Designing an antibody Fv against a MoaD/ThiS family protein

The target is a MoaD/ThiS family protein from Actinomycetota: MNVRVRVPTQLRDLVAGASVIEVSVGSASDRVTTVATVLDALATQHPALERRIREEQGQTRPHVNVFVGSDNVRDRDGPATPVHASEELSIIPAVSGG

The starting heavy chain (HC) and light chain (LC), each numbered sequentially, are: VH: DVQLQESGPSLVKPSQTLSLTCSVTGDSVSSNHWSWIRKFPGNRLEYMGYVFSSGLTTYNPSLKSRISITRDTSKNQYYLDLNSVTTEDTATYYCANRYGTYWGQGTLVTVSA VL: DIVLTQSPATLSVTPGNSVSLSCRASQSIIDDLHWYQQKSHESPRLLIKFANRLLSGIPSRFSGSGSGTDFTLSINSVETEDFGMYFCQQAFSWPLTFGGGTKLEIK

Predicted complex (target, then binder):
Amino acid sequence: MNVRVRVPTQLRDLVAGASVIEVSVGSASDRVTTVATVLDALATQHPALERRIREEQGQTRPHVNVFVGSDNVRDRDGPATPVHASEELSIIPAVSGG
Amino acid sequence: DVQLQESGPSLVKPSQTLSLTCSVTGDSVSSNHWSWIRKFPGNRLEYMGYVFSSGLTTYNPSLKSRISITRDTSKNQYYLDLNSVTTEDTATYYCANRYGTYWGQGTLVTVSA
Amino acid sequence: DIVLTQSPATLSVTPGNSVSLSCRASQSIIDDLHWYQQKSHESPRLLIKFANRLLSGIPSRFSGSGSGTDFTLSINSVETEDFGMYFCQQAFSWPLTFGGGTKLEIK
């Protein structure tokens, strides 16, 4: 199963300039996974990018949002949020307004 | 208050399987990412692999056919199995979280006939 | 695999003097270089992450610099508690790799 991950501009140098990468998860027959599983697979396939998304204890950084399609996972089941094969993850840094 | 403790044999014979346990306190083994790292005589460190909170595992390609990392959430432990050991697997073995902020004390395993 | 070459292998210093330890990567790792200290009979201790970000509880006499392929750990005014092994570690590409270490010892 391949999941598309959209990379924010400021992190693209960690993935050779790509705006979207594909992350292999599970077997080719799998049709659904979770955000946690995609980020864990990302930690193997693009470890530098993943270290910008999650903190040392493994939780997502407070100023980083993960979206599945248009849904912020913080408004859903967080890391347990389902990701279907047709969906895209987006990594979006939060803008600090002050 | 996260604490890690390695346990297992200190002596293993060549061709046998090296099996180690890491006991985790202060955190759930299913809530974090955990690794095995070893230090050879001569101060060379090797990152062996890790198990993620999702249960996904990643192994150093140099060990891929010999290594297995598993966990037991009910005992709050994770494990290293290294098959077909040789004297070159003699090292101090550490459990640690993935990012290296918590480490066990390490356990020396000698592979000798 | 990304090879990290640390130099010197051994560095002898009188307490109070300052030192710099080098780590060179076989390819660019941008800033994904981390420094560990290991004293005799102890586990490794993470000092610096991402080349220059000092961990909480680490004395301010430790600092890191560099990017790309060339990285430096600096210890300003070495104290007796600082003697031991120092390792750099990259987390840019799997497998994650360590340098061969620099032994910091009393002169």
């Amino acid at each position: 199963m391949n999941v598309r991950v959209r990379v924010p501009t400021q992190l693209r140098d960690l993935v050779a300039g790509a705006s979207v990468i594909e992350v292999s998860v599970g077997s080719a027959s799998d049709r659904v996974t979770t955000v946690a599983t995609v980020l864990d697979a990302l930690a193997t396939q693009h470890p530098a990018l993943e270290r910008r998304i999650r903190e040392e204890q493994g939780q997502t950084r407070p100023h980083v949002n993960v979206f599945v399609g248009s849904d912020n996972v913080r408004d859903r089941d967080g890391p347990a949020t389902p990701v279907h094969a047709s969906e895209e993850l987006s990594i979006i840094p939060a803008v600090s307004g002050g | 208050d996260v604490q890690l403790q390695e346990s297992g044999p200190s002596l293993v014979k060549p061709s046998q399987t090296l099996s180690l346990t890491c006991s985790v306190t202060g955190d759930s083994v299913s809530s974090n990412h955990w690794s095995w790292i070893r230090k050879f005589p001569g101060n060379r460190l090797e990152y062996m692999g890790y198990v993620f909170s999702s249960g996904l595992t990643t192994y150093n390609p140099s060990l891929k056919s010999r290594i297995s990392i598993t966990r037991d959430t009910s005992k709050n432990q994770y494990y290293l199995d290294l098959n077909s050991v040789t004297t070159e697997d003699t090292a101090t073995y550490y459990c640690a979280n993935r990012y290296g902020t918590y480490w066990g004390q390490g356990t020396l395993v000698t592979v000798s006939a | 695999d990304i090879v990290l070459t640390q130099s010197p292998a051994t560095l002898s210093v009188t307490p109070g003097n300052s030192v710099s330890l080098s780590c060179r990567a076989s390819q660019s790792i941008i800033d994904d270089l981390h420094w560990y200290q290991q004293k005799s009979h102890e586990s490794p201790r993470l000092l610096i992450k991402f080349a220059n970000r000092l961990l909480s509880g680490i004395p301010s006499r430790f600092s890191g610099s560099g990017s790309g392929t060339d990285f430096t750990l600096s210890i300003n005014s070495v104290e007796t508690e600082d003697f031991g092994m120092y390792f750099c570690q990259q987390a840019f590409s799997w497998p994650l790799t360590f340098g061969g270490g620099t032994k910091l010892e009393i002169k």

All structures and effects on binding here are a prediction model's estimates, not measured results.

Problem: Are HC S31->G and LC D31->T likely to make the binder stickier toward the target?

Solution: Yes, it is predicted to be stickier. LC T31 replaces a salt bridge to target R52 with a hydrogen bond, and neighboring LC D32 gains a salt bridge to that arginine. HC position 31 only grazes target Q57 either way. Some HC packing on target E55 and Q57 goes, as does a close approach of like charges, HC R98 and target R54. Neither mutation can be credited alone, and both enter the working design.

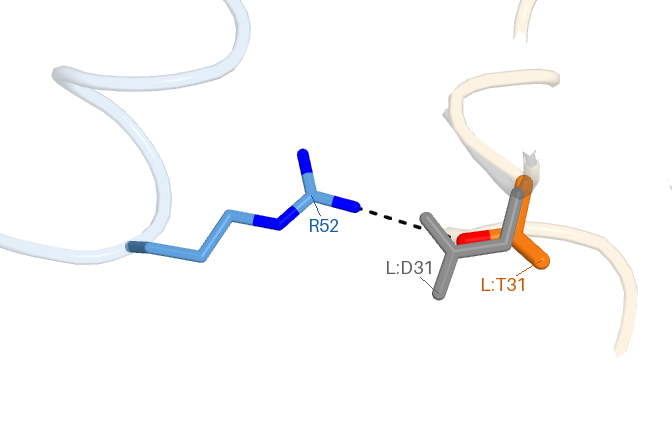
LC D31->T beside target R52, with the old side chain gray, the new one orange and the target blue. Throughout, dashed lines are the polar contacts of just the one model drawn; the text goes by what most predictions agree on, which may be fewer bonds.

Problem: What is the predicted effect of HC L56->Y with LC L96->R on binding?

Solution: Strongly negative. HC Y56 lies against target D40 and A41 as leucine did, but LC R96 loses a faint contact with target P47. LC contacts with target D13, T44 and R52 also vanish. The new arginine may unsettle the light chain's fit, though the tyrosine could share the blame.

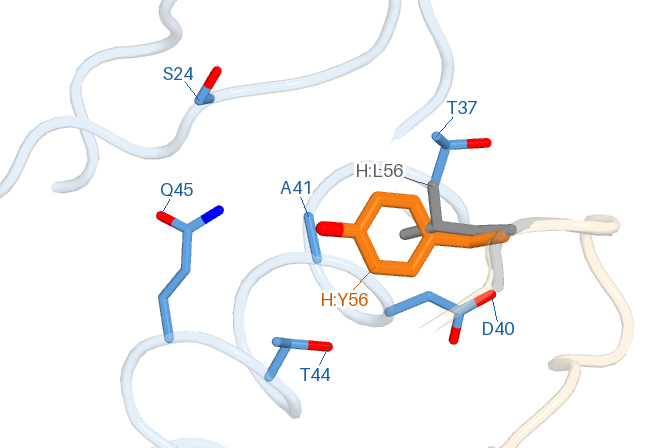
HC L56->Y among target T37, D40, A41 and T44.

Problem: Is the LC I30->F design predicted to be the better binder here?

Solution: Yes, predicted better. In this first LC binding loop, isoleucine reaches only target D13, while phenylalanine also meets target L14. The larger ring plausibly buries more nonpolar surface. Elsewhere, HC Y99 gains a hydrogen bond to the backbone of target E56, HC N32 loses one to target Q57, and HC R98 again approaches target R54. LC F30 joins the working design.

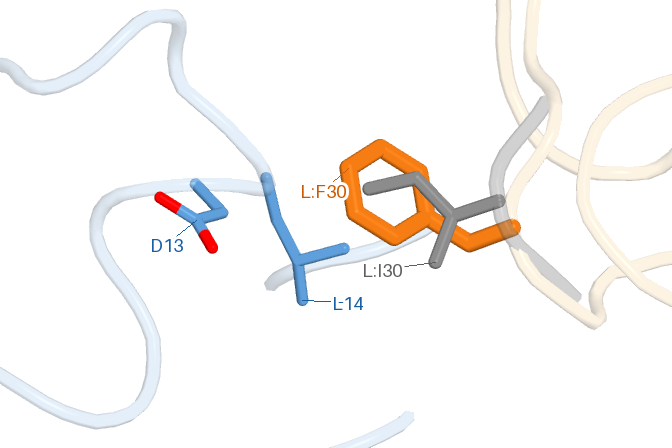
LC I30->F with target D13 and L14.

Problem: Does the design with HC Y99->A and LC F30->G lose predicted affinity?

Solution: Yes, a great deal. In the third HC binding loop, A99 still touches target E56 but gives up the backbone hydrogen bond and the contact with target R51. LC G30 has no side chain to reach target D13 and L14. Removing both rings probably sacrifices too much packing, and the working design stays unchanged.

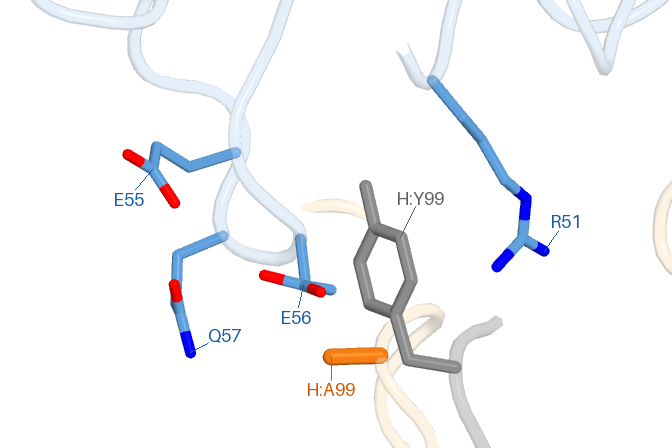
HC Y99->A with target R51, E55, E56 and Q57.

Problem: With HC G31->T, would the binder be expected to hold the target more firmly?

Solution: No, about as firmly as before. Neither residue makes a lasting target contact from this spot in the first HC binding loop, so the working design keeps glycine.

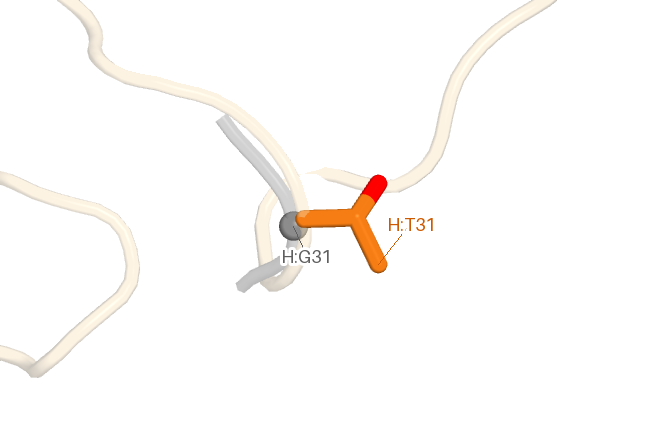
HC G31->T, with no target residue near enough to draw.

Problem: Are HC S54->R and LC T31->Y likely to make the binder stickier?

Solution: No, it is predicted to be less sticky. HC S54 hydrogen bonds to target D40, including through backbone. The arginine instead forms a salt bridge there and touches target A36, but it also sits near the target's own R54. LC Y31 turns a glancing contact with target R52 into packing and a hydrogen bond. Repulsion and the lost serine bonds may outweigh these gains.

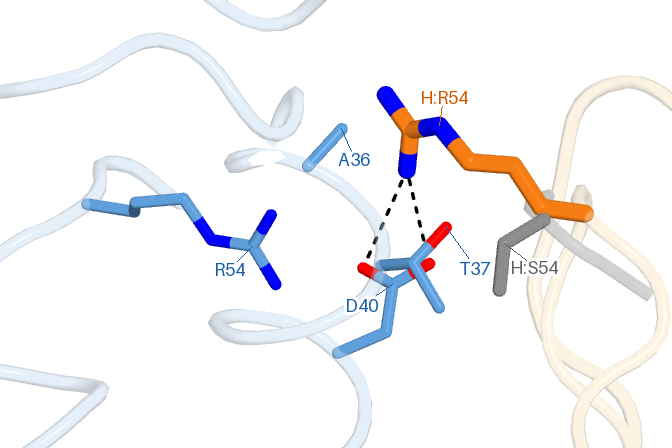
HC S54->R with target A36, T37, D40 and R54.

Problem: What is the computed effect of HC F52->I with LC F50->Y on binding?

Solution: Strongly negative. In the working design, HC F52 rests on target D40 and A43, and LC F50 on target R51. The mutant cannot be placed reliably on the target, so no new contacts are available to explain the drop.

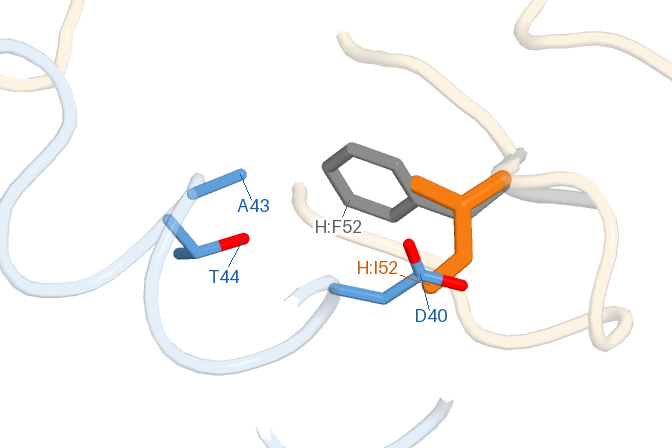
HC F52->I, laid onto the working design's pose, with target D40, A43 and T44.

Problem: Is the design with HC F52->M and LC F50->Y predicted to be the better binder?

Solution: No, predicted far worse. HC M52 reaches target D40 but no longer A43, while LC Y50 stays against target R51. HC R98 gains a hydrogen bond to the backbone of target A43 but loses its salt bridge to target E50, and the backbone bond between HC S54 and target D40 breaks. Flexible methionine may support this helix less well than a flat ring, though its effect is not isolated.

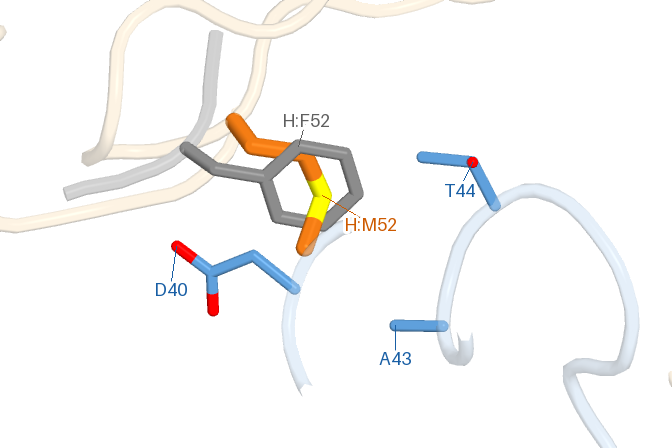
HC F52->M with target D40, A43 and T44.

Problem: Does the HC L56->K design lose affinity for the target?

Solution: Yes, predicted affinity falls. Leucine in this second HC binding loop lies against target D40 and A41, whereas lysine only brushes target T37 and D40 and forms no salt bridge. The backbone bond between HC S54 and target D40 also goes. Despite the nearby acid, this spot appears to favor nonpolar packing over a positive charge.

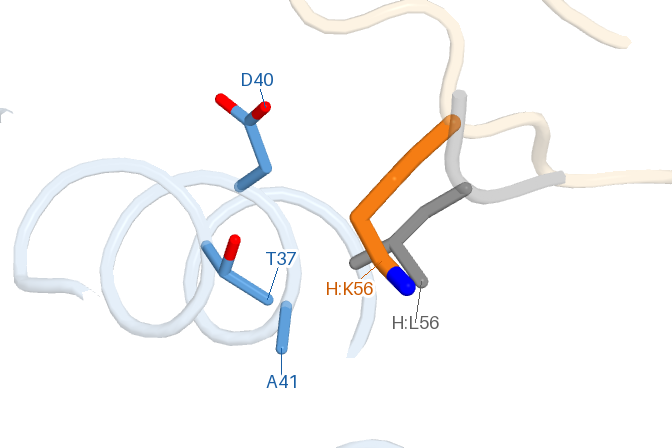
HC L56->K with target T37, D40 and A41.

Problem: Is LC F50->Y alone likely to make the binder stickier?

Solution: No, it is modelled as less sticky. Either ring lies against target R51, but with tyrosine present, HC R98 also comes near that arginine. Repulsion may contribute, although the contacts show no direct problem with the added hydroxyl. The loss is smaller than in the paired designs, suggesting that replacing HC F52 carries its own cost.

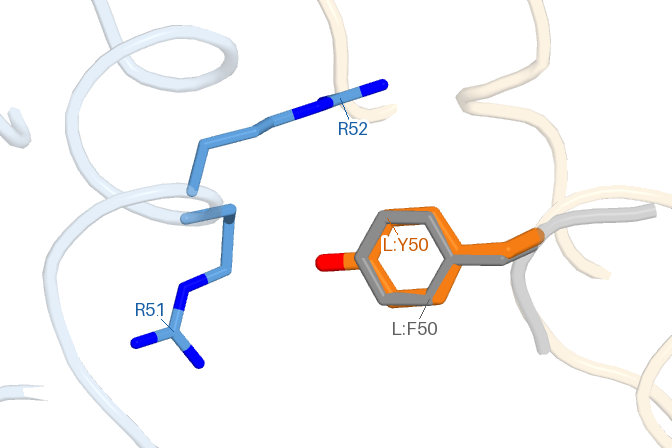
LC F50->Y with target R51 and R52.

Problem: Given LC D32->L, would the modelled binder hold on more firmly?

Solution: No, far less firmly. Aspartate forms a salt bridge with target R52, which uncharged leucine cannot do. Losing that pairing is a plausible cause, but the mutant's placement is too uncertain to show what leucine does instead.

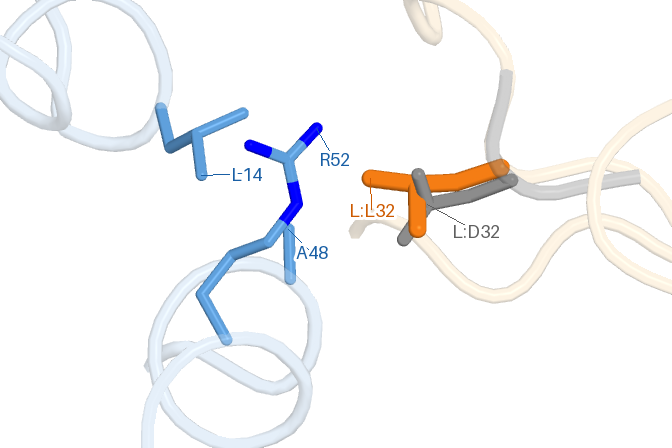
LC D32->L with target L14, A48 and R52.

Problem: What is the expected effect of HC F52->L with HC S54->G on binding?

Solution: Strongly negative. HC L52 keeps contact with target D40 but loses A43, and HC G54 retains only the backbone hydrogen bond to target D40. HC Y99 shifts its hydrogen bond from target E56 to E50. New contacts from HC H33 and Y50 apparently cannot make up for removing the ring and the hydroxyl together.

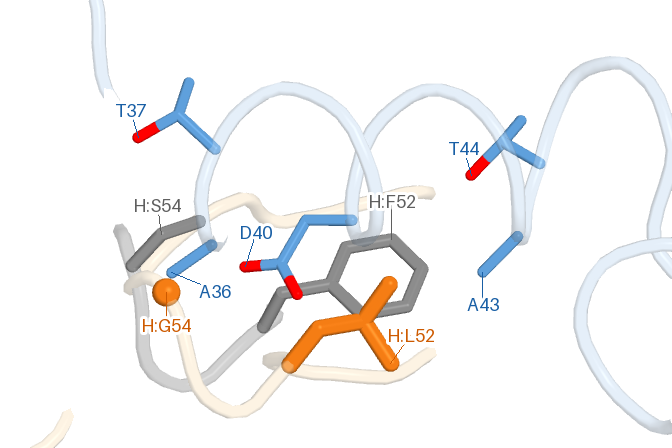
HC F52->L and HC S54->G with target A36, T37, D40, A43 and T44.

Problem: Is the design with HC T58->A and HC Y99->F predicted to be the better binder?

Solution: No, predicted comparable. HC A58 still touches target T44, and HC F99 still lies against target R51 and E56. The hydrogen bonds to target T44 and the E56 backbone disappear with the hydroxyls, suggesting that packing matters more at these positions. Neither mutation is kept.

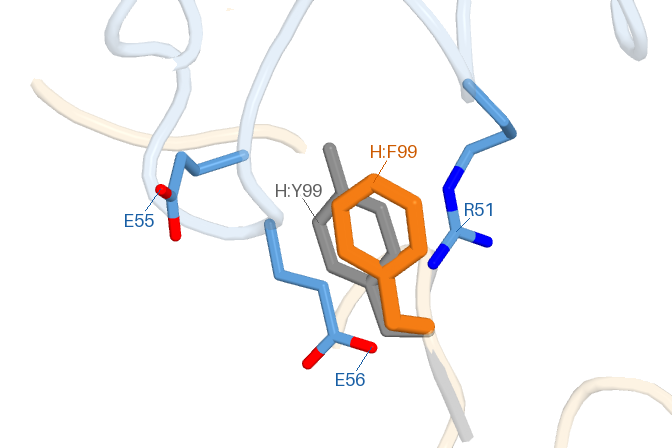
HC Y99->F with target R51, E55 and E56.

Problem: Does the design with HC S53->Y and HC S54->H lose computed affinity?

Solution: Yes, by a wide margin. HC Y53 loses serine's slight touch on target D40 and finds no stable partner. HC H54 presses against target D40 and hydrogen bonds to it, but the backbone bond is gone, as is the bond from HC Y99 to target E56. These bulky residues may keep the loop from seating closely.

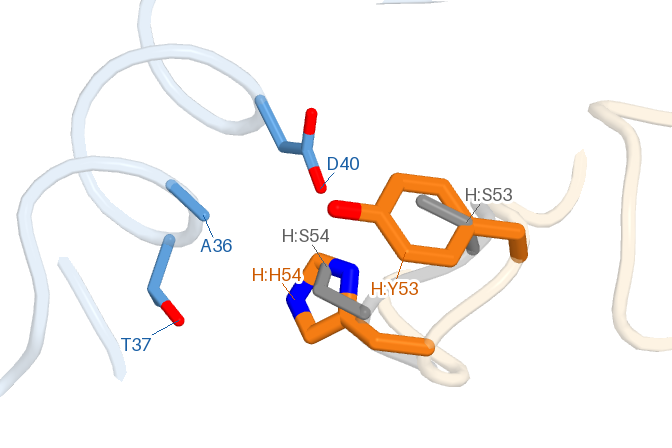
HC S53->Y and HC S54->H with target A36, T37 and D40.

Problem: Would HC G31->Y be expected to give a firmer hold on the target?

Solution: No, about the same hold. Glycine has no regular partner, and even the long tyrosine only skims target Q57, as fits a position at the edge of the interface. Glycine stays.

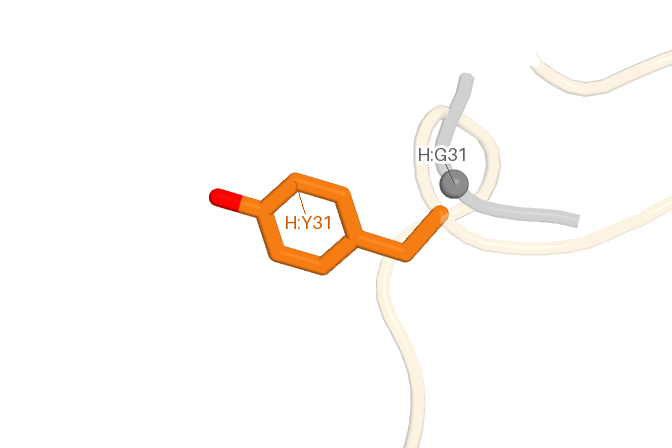
HC G31->Y, with no target residue close enough to be shown.

The best design overall carries HC S31->G, LC I30->F and LC D31->T: VH: DVQLQESGPSLVKPSQTLSLTCSVTGDSVSGNHWSWIRKFPGNRLEYMGYVFSSGLTTYNPSLKSRISITRDTSKNQYYLDLNSVTTEDTATYYCANRYGTYWGQGTLVTVSA VL: DIVLTQSPATLSVTPGNSVSLSCRASQSIFTDLHWYQQKSHESPRLLIKFANRLLSGIPSRFSGSGSGTDFTLSINSVETEDFGMYFCQQAFSWPLTFGGGTKLEIK

It is predicted to bind far better than the starting design, with moderate confidence in the modelled interface.

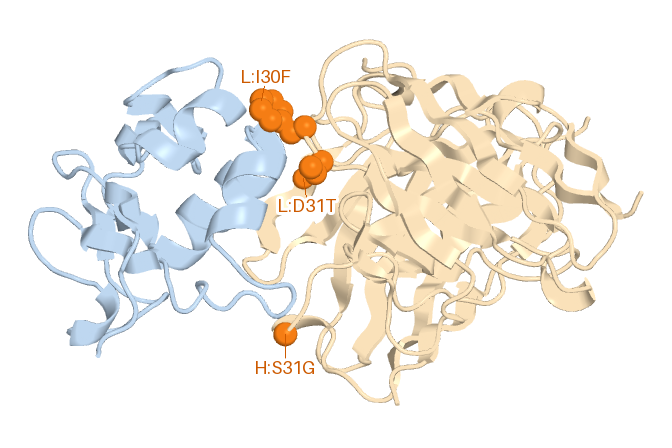
The whole final complex, with the target pale blue, the binder pale orange and the side chains that differ from the start as orange spheres.

The predictions favor aromatic packing supported by well-placed polar groups. On the LC, that means phenylalanine at 30 against target D13 and L14, phenylalanine rather than tyrosine at 50 against target R51, and aspartate at 32 paired with target R52. On the HC, they favor phenylalanine at 52, a small hydrogen-bonding serine at 54 and nonpolar leucine at 56, all around target D40, plus a ring at 99 and the salt bridge from R98 to target E50. The evidence for HC 52, 54 and 99 comes only from paired mutations, and HC R98 itself is never varied.

HC 31 tolerates glycine, threonine or tyrosine, and the hydroxyls at HC 58 and 99 appear dispensable. The predictions argue against trimming the interface rings, crowding HC 53 and 54, making LC 32 nonpolar, or adding positive charge at HC 54 or 56 simply because target D40 is nearby.